The target is a bacterial nitrogen regulatory protein: MPVTDLVTPHAVIPALKVVGKKQALQELAEKAAELTGQNERAVLEVLMQRERLGSTAVGNGIAIPHGKLPKLDKLFGLFARLGRPIDFEALDNQPVDLVFLLLAPEGAGADHLKALARVARLLREPAVAKKLRESEDAEALYAVLTAPAA

The starting binder is a nanobody, numbered sequentially along its chain: QVQLVESGGGSVQAGGSLRLSCAASGNVYRLLTYGWFRQAPGKEREGVAALHRLPGTTYYADSVKGRFTVSLDNAKNTVYLQMNSLKPEDTALYYCAAAEEIPVEGILEPGKYDYWGQGTQVTVSA

Computed backbone of the complex, before any changes:
Amino acid sequence: MPVTDLVTPHAVIPALKVVGKKQALQELAEKAAELTGQNERAVLEVLMQRERLGSTAVGNGIAIPHGKLPKLDKLFGLFARLGRPIDFEALDNQPVDLVFLLLAPEGAGADHLKALARVARLLREPAVAKKLRESEDAEALYAVLTAPAA
Amino acid sequence: QVQLVESGGGSVQAGGSLRLSCAASGNVYRLLTYGWFRQAPGKEREGVAALHRLPGTTYYADSVKGRFTVSLDNAKNTVYLQMNSLKPEDTALYYCAAAEEIPVEGILEPGKYDYWGQGTQVTVSA
Repeated sequence: MPVTDLVTPHAVIPALKVVGKKQALQELAEKAAELTGQNERAVLEVLMQRERLGSTAVGNGIAIPHGKLPKLDKLFGLFARLGRPIDFEALDNQPVDLVFLLLAPEGAGADHLKALARVARLLREPAVAKKLRESEDAEALYAVLTAPAA
Repeated sequence: QVQLVESGGGSVQAGGSLRLSCAASGNVYRLLTYGWFRQAPGKEREGVAALHRLPGTTYYADSVKGRFTVSLDNAKNTVYLQMNSLKPEDTALYYCAAAEEIPVEGILEPGKYDYWGQGTQVTVSA
């Protein structure tokens, strides 16, 4: 299952300008709150709380910050390519330039896990990551994220 | 390119505690699922506990629920199994295992895991 049920064209940021992990999470929380109608501070808090348990970076410049929100109705995804790579405390010590934020309803259970697995699998494919890094704009990024598997 | 090394096994009296460690090395950042398995003499290998790194969810066999806790130290790339209230029936060779991803339905199935340690013996005397 591709990520088309998680991300909409408006939830793609082609060049997010941030200098560090905290600022990246703040900017992503602001955009996610705008798109979902959720409280921005609540979004940021769940993301920060999860990061404090250990980095959500999955290697090769990719991170998947995530959290659960009690007032959210369905899974929500937001993709950002960073203007410059940042330190995300990754286990492979690579700075991160590709970020997929995932928010889930409090009661999502297995759906939350399945979505995280699908996102990680997609972004860690080298061909996909290469296309995301080479894309010109948000429309091209969205097409890569939602393309059917070859 | 992934190596798993278990430690912390030993002998203990019933009711006692042990903590097993599993140090992962190599290309560990790709590992999103870790499991602990055990094999008693004459029995098949069975799932004991497992963990999804994202979001951090843990899973347990009914026989160990409430007594065992699995955890991950991201900084050390080490998975732990804290075993409390040990019983003689917990005596087994304990294995650490890992994979890139495993669905919840198969999380305690040994056949789903790609990387395995050599095992560490746990012996619980009456």

All structures and effects on binding described here are computed, and none has been tested by experiment.

Problem: The binder's R30, in CDR1, lies against the target's like-charged R124 and hydrogen-bonds to it through the backbone. Is predicted binding tighter or looser after R30N?

Solution: Looser. The variant cannot be placed on the target with confidence, so its contacts offer no explanation. The starting design remains the reference, the best design so far.

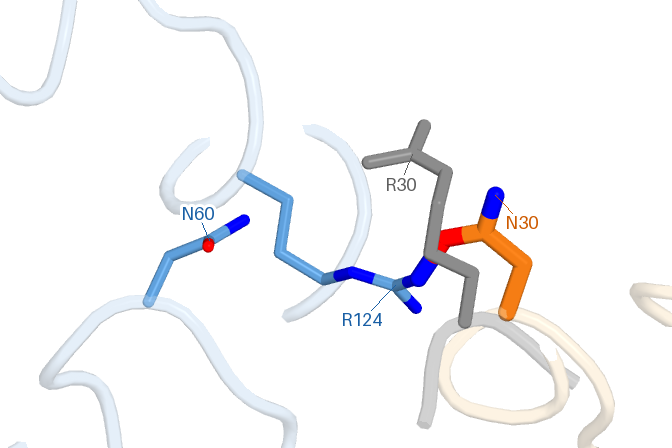
R30N is shown near target N60 and R124, with the old side chain gray, the new one orange and target residues blue. Throughout, dashed lines are the polar contacts of just the one model drawn; the text follows the consensus of the predictions, so the two can differ.

Problem: The binder's L32, in CDR1, only grazes target V58, A120 and R124. Is my colleague right that L32I is predicted to bind more poorly than the reference?

Solution: No, predicted binding is much stronger, and L32I becomes the reference. I32 rests against R124, and the binder's E100 gains a backbone hydrogen bond to that arginine. Binder Y29 and L54 reach target L91 and V58 respectively, while binder P55 leaves target H112. The gain may come from a small reseating of the whole interface.

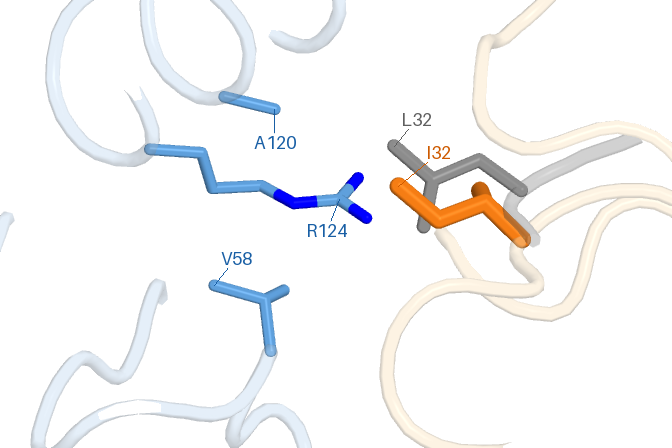
L32I is shown with target V58, A120 and R124.

Problem: Binder R30 still makes its backbone hydrogen bond to target R124, with their positive charges close together. Is R30D predicted to strengthen or weaken binding?

Solution: It is predicted to weaken binding greatly, and the reference stands. An acid beside an arginine looks attractive, but the model finds no reliable arrangement for this complex, leaving the cause unclear.

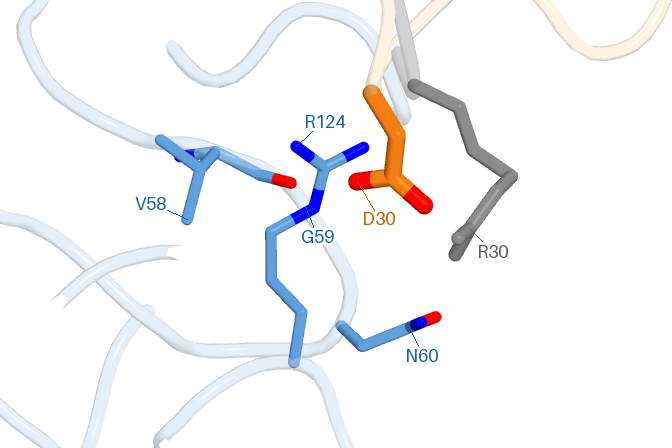
R30D is laid onto the earlier design's pose, near target V58, G59, N60 and R124.

Problem: In the binder's CDR2, H52 contacts target L113, and L54 contacts target V58 and H66. Is predicted binding tighter or looser after H52V with L54H?

Solution: Looser, so neither change is kept. V52 hardly reaches L113. H54 retains the old contacts, adds target T56 and hydrogen-bonds to target R50, but binder R53 loses its hydrogen bond to the backbone of target A57. Either the smaller residue at 52 or the ring at 54 could be responsible.

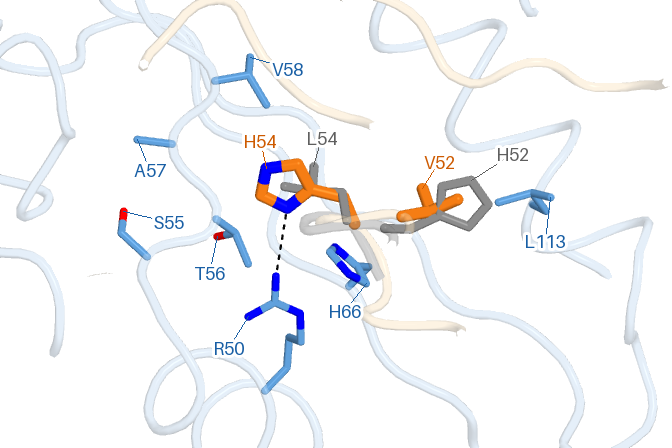
H52V and L54H are shown with target R50, T56, V58, H66 and L113.

Problem: In the binder's CDR3, P103 brushes target L113 and V104 lies against target K114. Is it true, as my colleague thinks, that P103L with V104T has poorer predicted binding?

Solution: No, it is predicted to bind more strongly, and both changes join L32I in the reference. L103 still only brushes L113, but T104 contacts both L113 and K114, and binder P55 also meets L113. Better coverage of this helical leucine may help, although neither change can be credited alone.

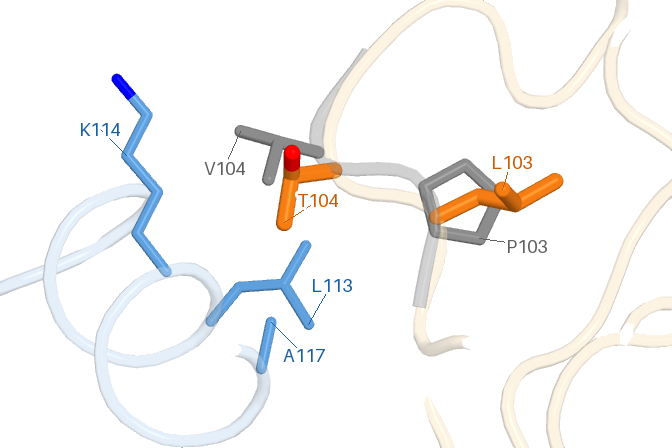
P103L and V104T are shown with target L113, K114 and A117.

Problem: Binder L54 sits against target T56, V58 and H66, while binder Y59 makes only glancing contact with target L113. Is L54F with Y59W predicted to strengthen or weaken binding?

Solution: It is predicted to weaken binding greatly, and both changes are dropped. F54 additionally reaches target I64 and L116, and W59 settles against L113. However, binder R53 and P55 lose their backbone hydrogen bonds to target R50. The added bulk plausibly shifts CDR2, though the pair does not reveal which ring is responsible.

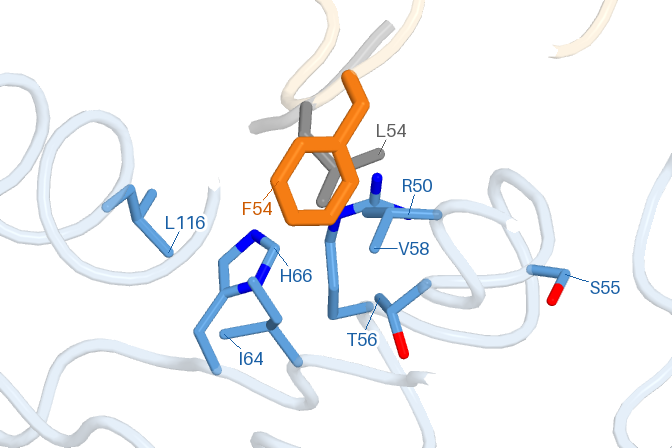
L54F is shown with target R50, T56, V58, I64, H66 and L116.

Problem: With the new CDR3 in place, binder R30 keeps its backbone hydrogen bond to target R124. Is predicted binding tighter or looser after R30D in this setting?

Solution: Much looser, so R30 stays. D30 lies against R124 and forms a salt bridge, but the backbone hydrogen bond is gone. Binder Y29 also leaves target G59, while binder N74 picks up target L91. The charge pair seems a poor exchange for the way CDR1 sits with arginine.

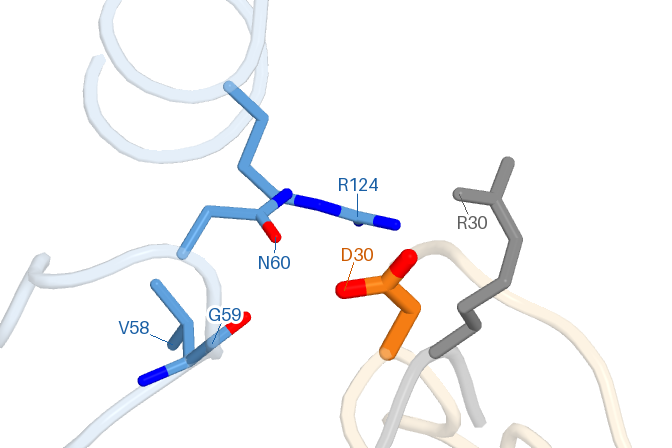
R30D is shown with target V58, G59, N60 and R124.

Problem: Binder I32 rests against target R124. My colleague thinks that I32L, which restores the original residue, is predicted to bind more poorly than the reference. Is that so?

Solution: No, predicted binding is stronger. The reference now carries only P103L and V104T. L32 also rests against R124, the binder's framework residue N74 gains a hydrogen bond to the backbone of target L53, and binder R53 leaves target L91. These contacts do not clearly explain the reversal. The preference may depend on the altered CDR3, or reflect variability in the predictions.

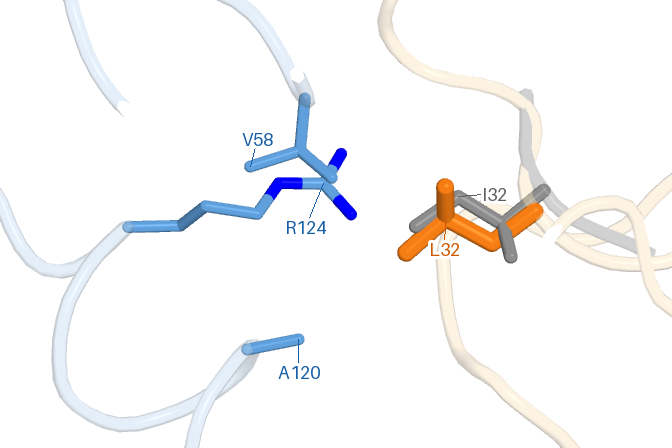
I32L is shown with target V58, A120 and R124.

Problem: Binder P55, in CDR2, contacts target L113 and L116 and makes a backbone hydrogen bond to target R50. Is P55S predicted to strengthen or weaken binding?

Solution: It is predicted to weaken binding, and proline is retained. S55 only skims target H66, L113 and L116, and binder I102 loses L113 too. Binder L54 takes over the hydrogen bond to R50 and touches target T56, while binder V28 reaches target L91. A small polar serine probably covers the leucines less well than proline's rigid, nonpolar ring.

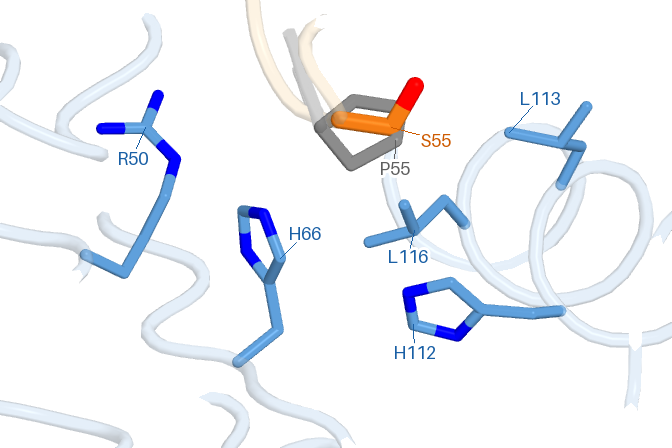
P55S is shown with target R50, H66, L113 and L116.

Problem: Binder P55 lies against those same target leucines, whereas binder G111, in CDR3, has no consistent contact with the target. Is predicted binding tighter or looser after P55S with G111S?

Solution: Looser, and the reference is unchanged. S111 makes no lasting contact, S55 again only skims the surface, and binder I102 again loses target L113. Binder L54 gains target T56 and backbone hydrogen bonds to target R50 and H66, but loses its nonpolar contact with H66. Since P55S is unfavorable alone, it probably accounts for the result.

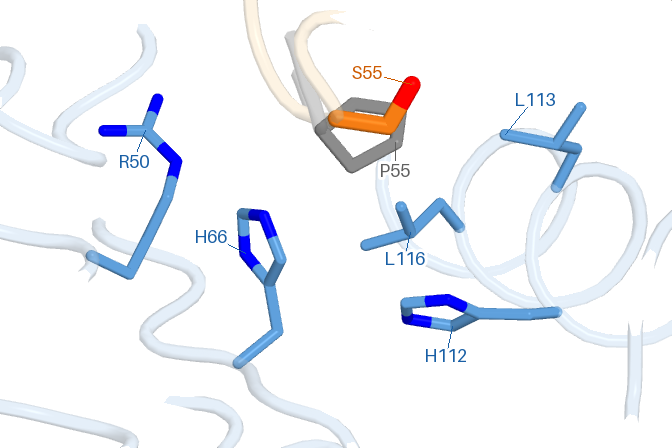
P55S is shown with target R50, H66, H112, L113 and L116.

Problem: Binder L54 fits against target V58, in a loop, and H66, in a strand. Is my colleague right that L54Y has poorer predicted binding?

Solution: Yes, much poorer, so leucine stays. Y54 keeps both contacts, adds target T56 and hydrogen-bonds to the backbone of target A57, but binder R53 loses its own bond there. Every variant with a ring at 54 costs R53 a hydrogen bond, suggesting that this site suits a compact aliphatic side chain.

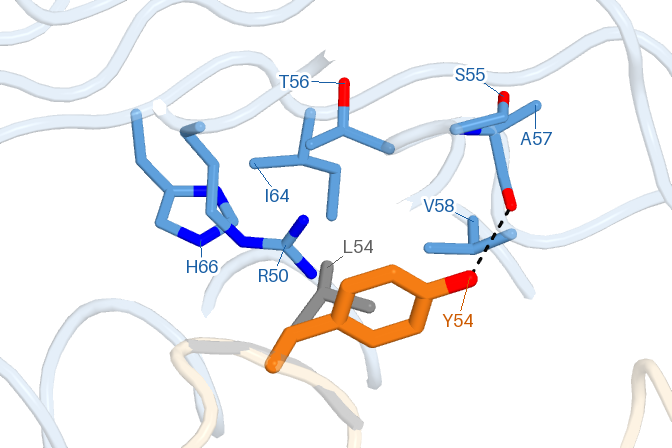
L54Y is shown with target T56, A57, V58 and H66.

Problem: Binder L32 lies against the side of target R124. Is L32D predicted to strengthen or weaken binding?

Solution: It is predicted to weaken binding, and is set aside. D32 forms a salt bridge with R124, but binder R30 and E100 lose their backbone hydrogen bonds to it. Binder Y29 gains such a bond, and binder R53 ends up near the like charge of R124. The acid seems to disrupt an arrangement that leucine and isoleucine both support.

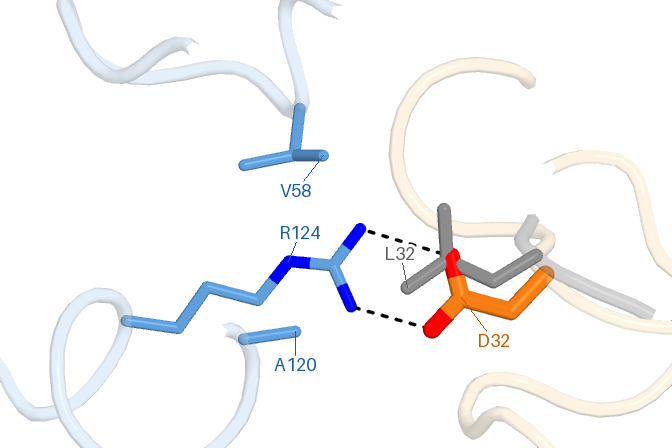
L32D is shown with target V58, A120 and R124.

Problem: In the current reference, binder R30 engages target R124 through its backbone. Is predicted binding tighter or looser after R30N here?

Solution: Looser, so R30 stays. N30 preserves the backbone hydrogen bond, and the contacts do not explain the loss. Since asparagine and aspartate both fall short, arginine's length or charge may contribute something beyond that bond.

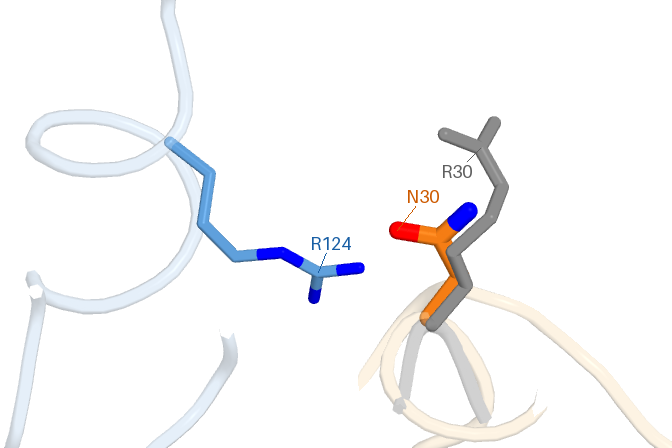
R30N is shown with target R124.

Problem: Binder Y29, in CDR1, covers target G59, L91 and D92, while binder L103 just grazes target L113. Is it true, as my colleague thinks, that Y29L with L103V has poorer predicted binding?

Solution: Yes, your colleague is right, and neither change is kept. L29 retains the tyrosine's partners and adds target V58, V103 still grazes L113, and binder L54 gains target T56. No lost contact explains the outcome. A flat ring may suit position 29 better, but L103V could also contribute.

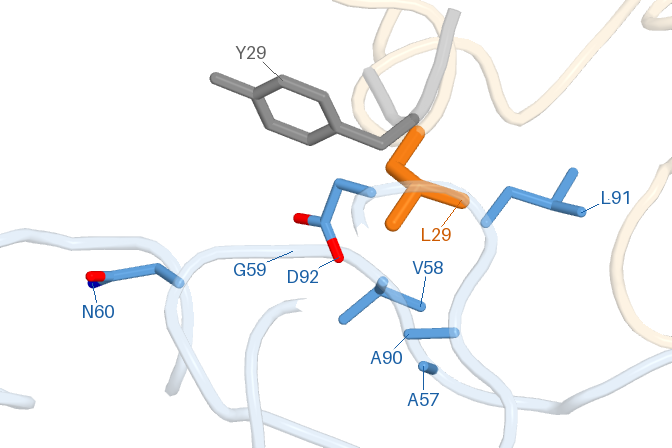
Y29L is shown with target V58, G59, L91 and D92.

Problem: Binder Y29 spans the target loops bearing G59, L91 and D92. Is Y29N predicted to strengthen or weaken binding?

Solution: It is predicted to weaken binding, and tyrosine is retained. N29 keeps only D92, while binder R30 moves against the like-charged target R124. Asparagine is probably too small and polar to replace the ring's broad surface.

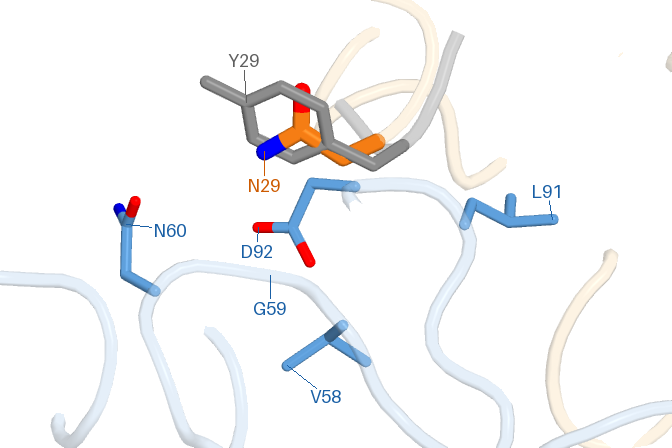
Y29N is shown with target G59, L91 and D92.

Problem: Binder E100, in CDR3, makes a backbone hydrogen bond to target R124. Is predicted binding tighter or looser after E100D?

Solution: Neither, really, and the reference keeps E100. D100 makes the same bond. Because that bond uses the main chain, shortening the acidic side chain probably matters little.

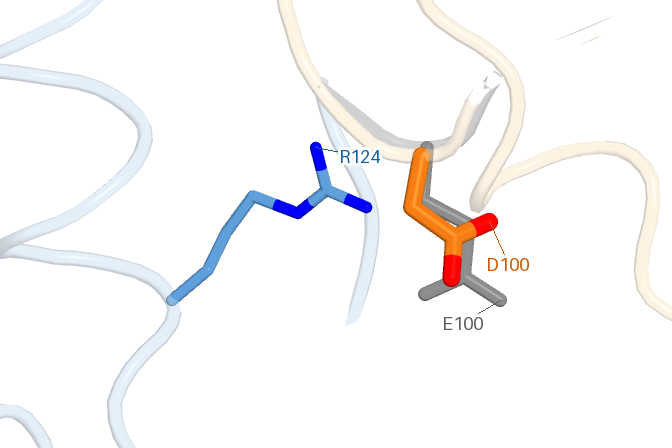
E100D is shown with target R124.

The best design overall differs from the start by P103L and V104T. It has a confidently modeled interface and is predicted to bind much more strongly: QVQLVESGGGSVQAGGSLRLSCAASGNVYRLLTYGWFRQAPGKEREGVAALHRLPGTTYYADSVKGRFTVSLDNAKNTVYLQMNSLKPEDTALYYCAAAEEILTEGILEPGKYDYWGQGTQVTVSA

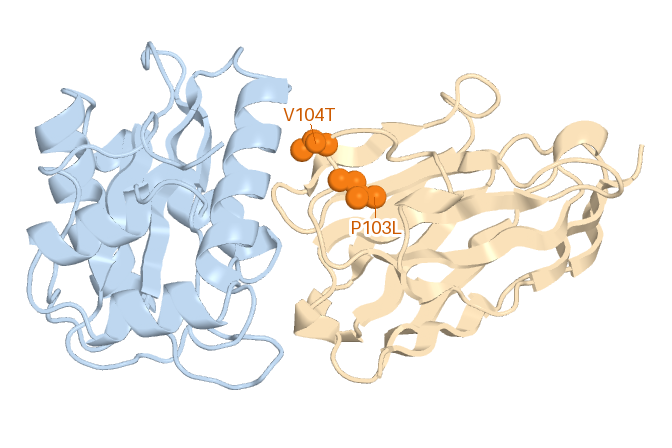
The final complex is shown with the target pale blue, the binder pale orange and the side chains that differ from the start as orange spheres.

The predictions favor a binder that covers the target's helical L113 and L116 with largely nonpolar surface. Binder H52, P55, I102 and T104 share this task, with proline preferred to serine at 55 and L103 and T104 favored as a pair. Compact L54 suits target V58 and H66, leaving binder R53 and P55 to hydrogen-bond with target R50, and R53 with the backbone of target A57. Aromatic Y29 suits the target's G59, L91 and D92.

At target R124, the predictions favor backbone hydrogen bonds from binder positions 30 and 100, with arginine at 30, either acid at 100 and leucine or isoleucine at 32. Binder E101 supplies a salt bridge to target R121, though it is never varied. The predictions disfavor rings at binder position 54, small polar residues at 29, 30 and 55, and aspartate at 30 or 32, even where it pairs with R124.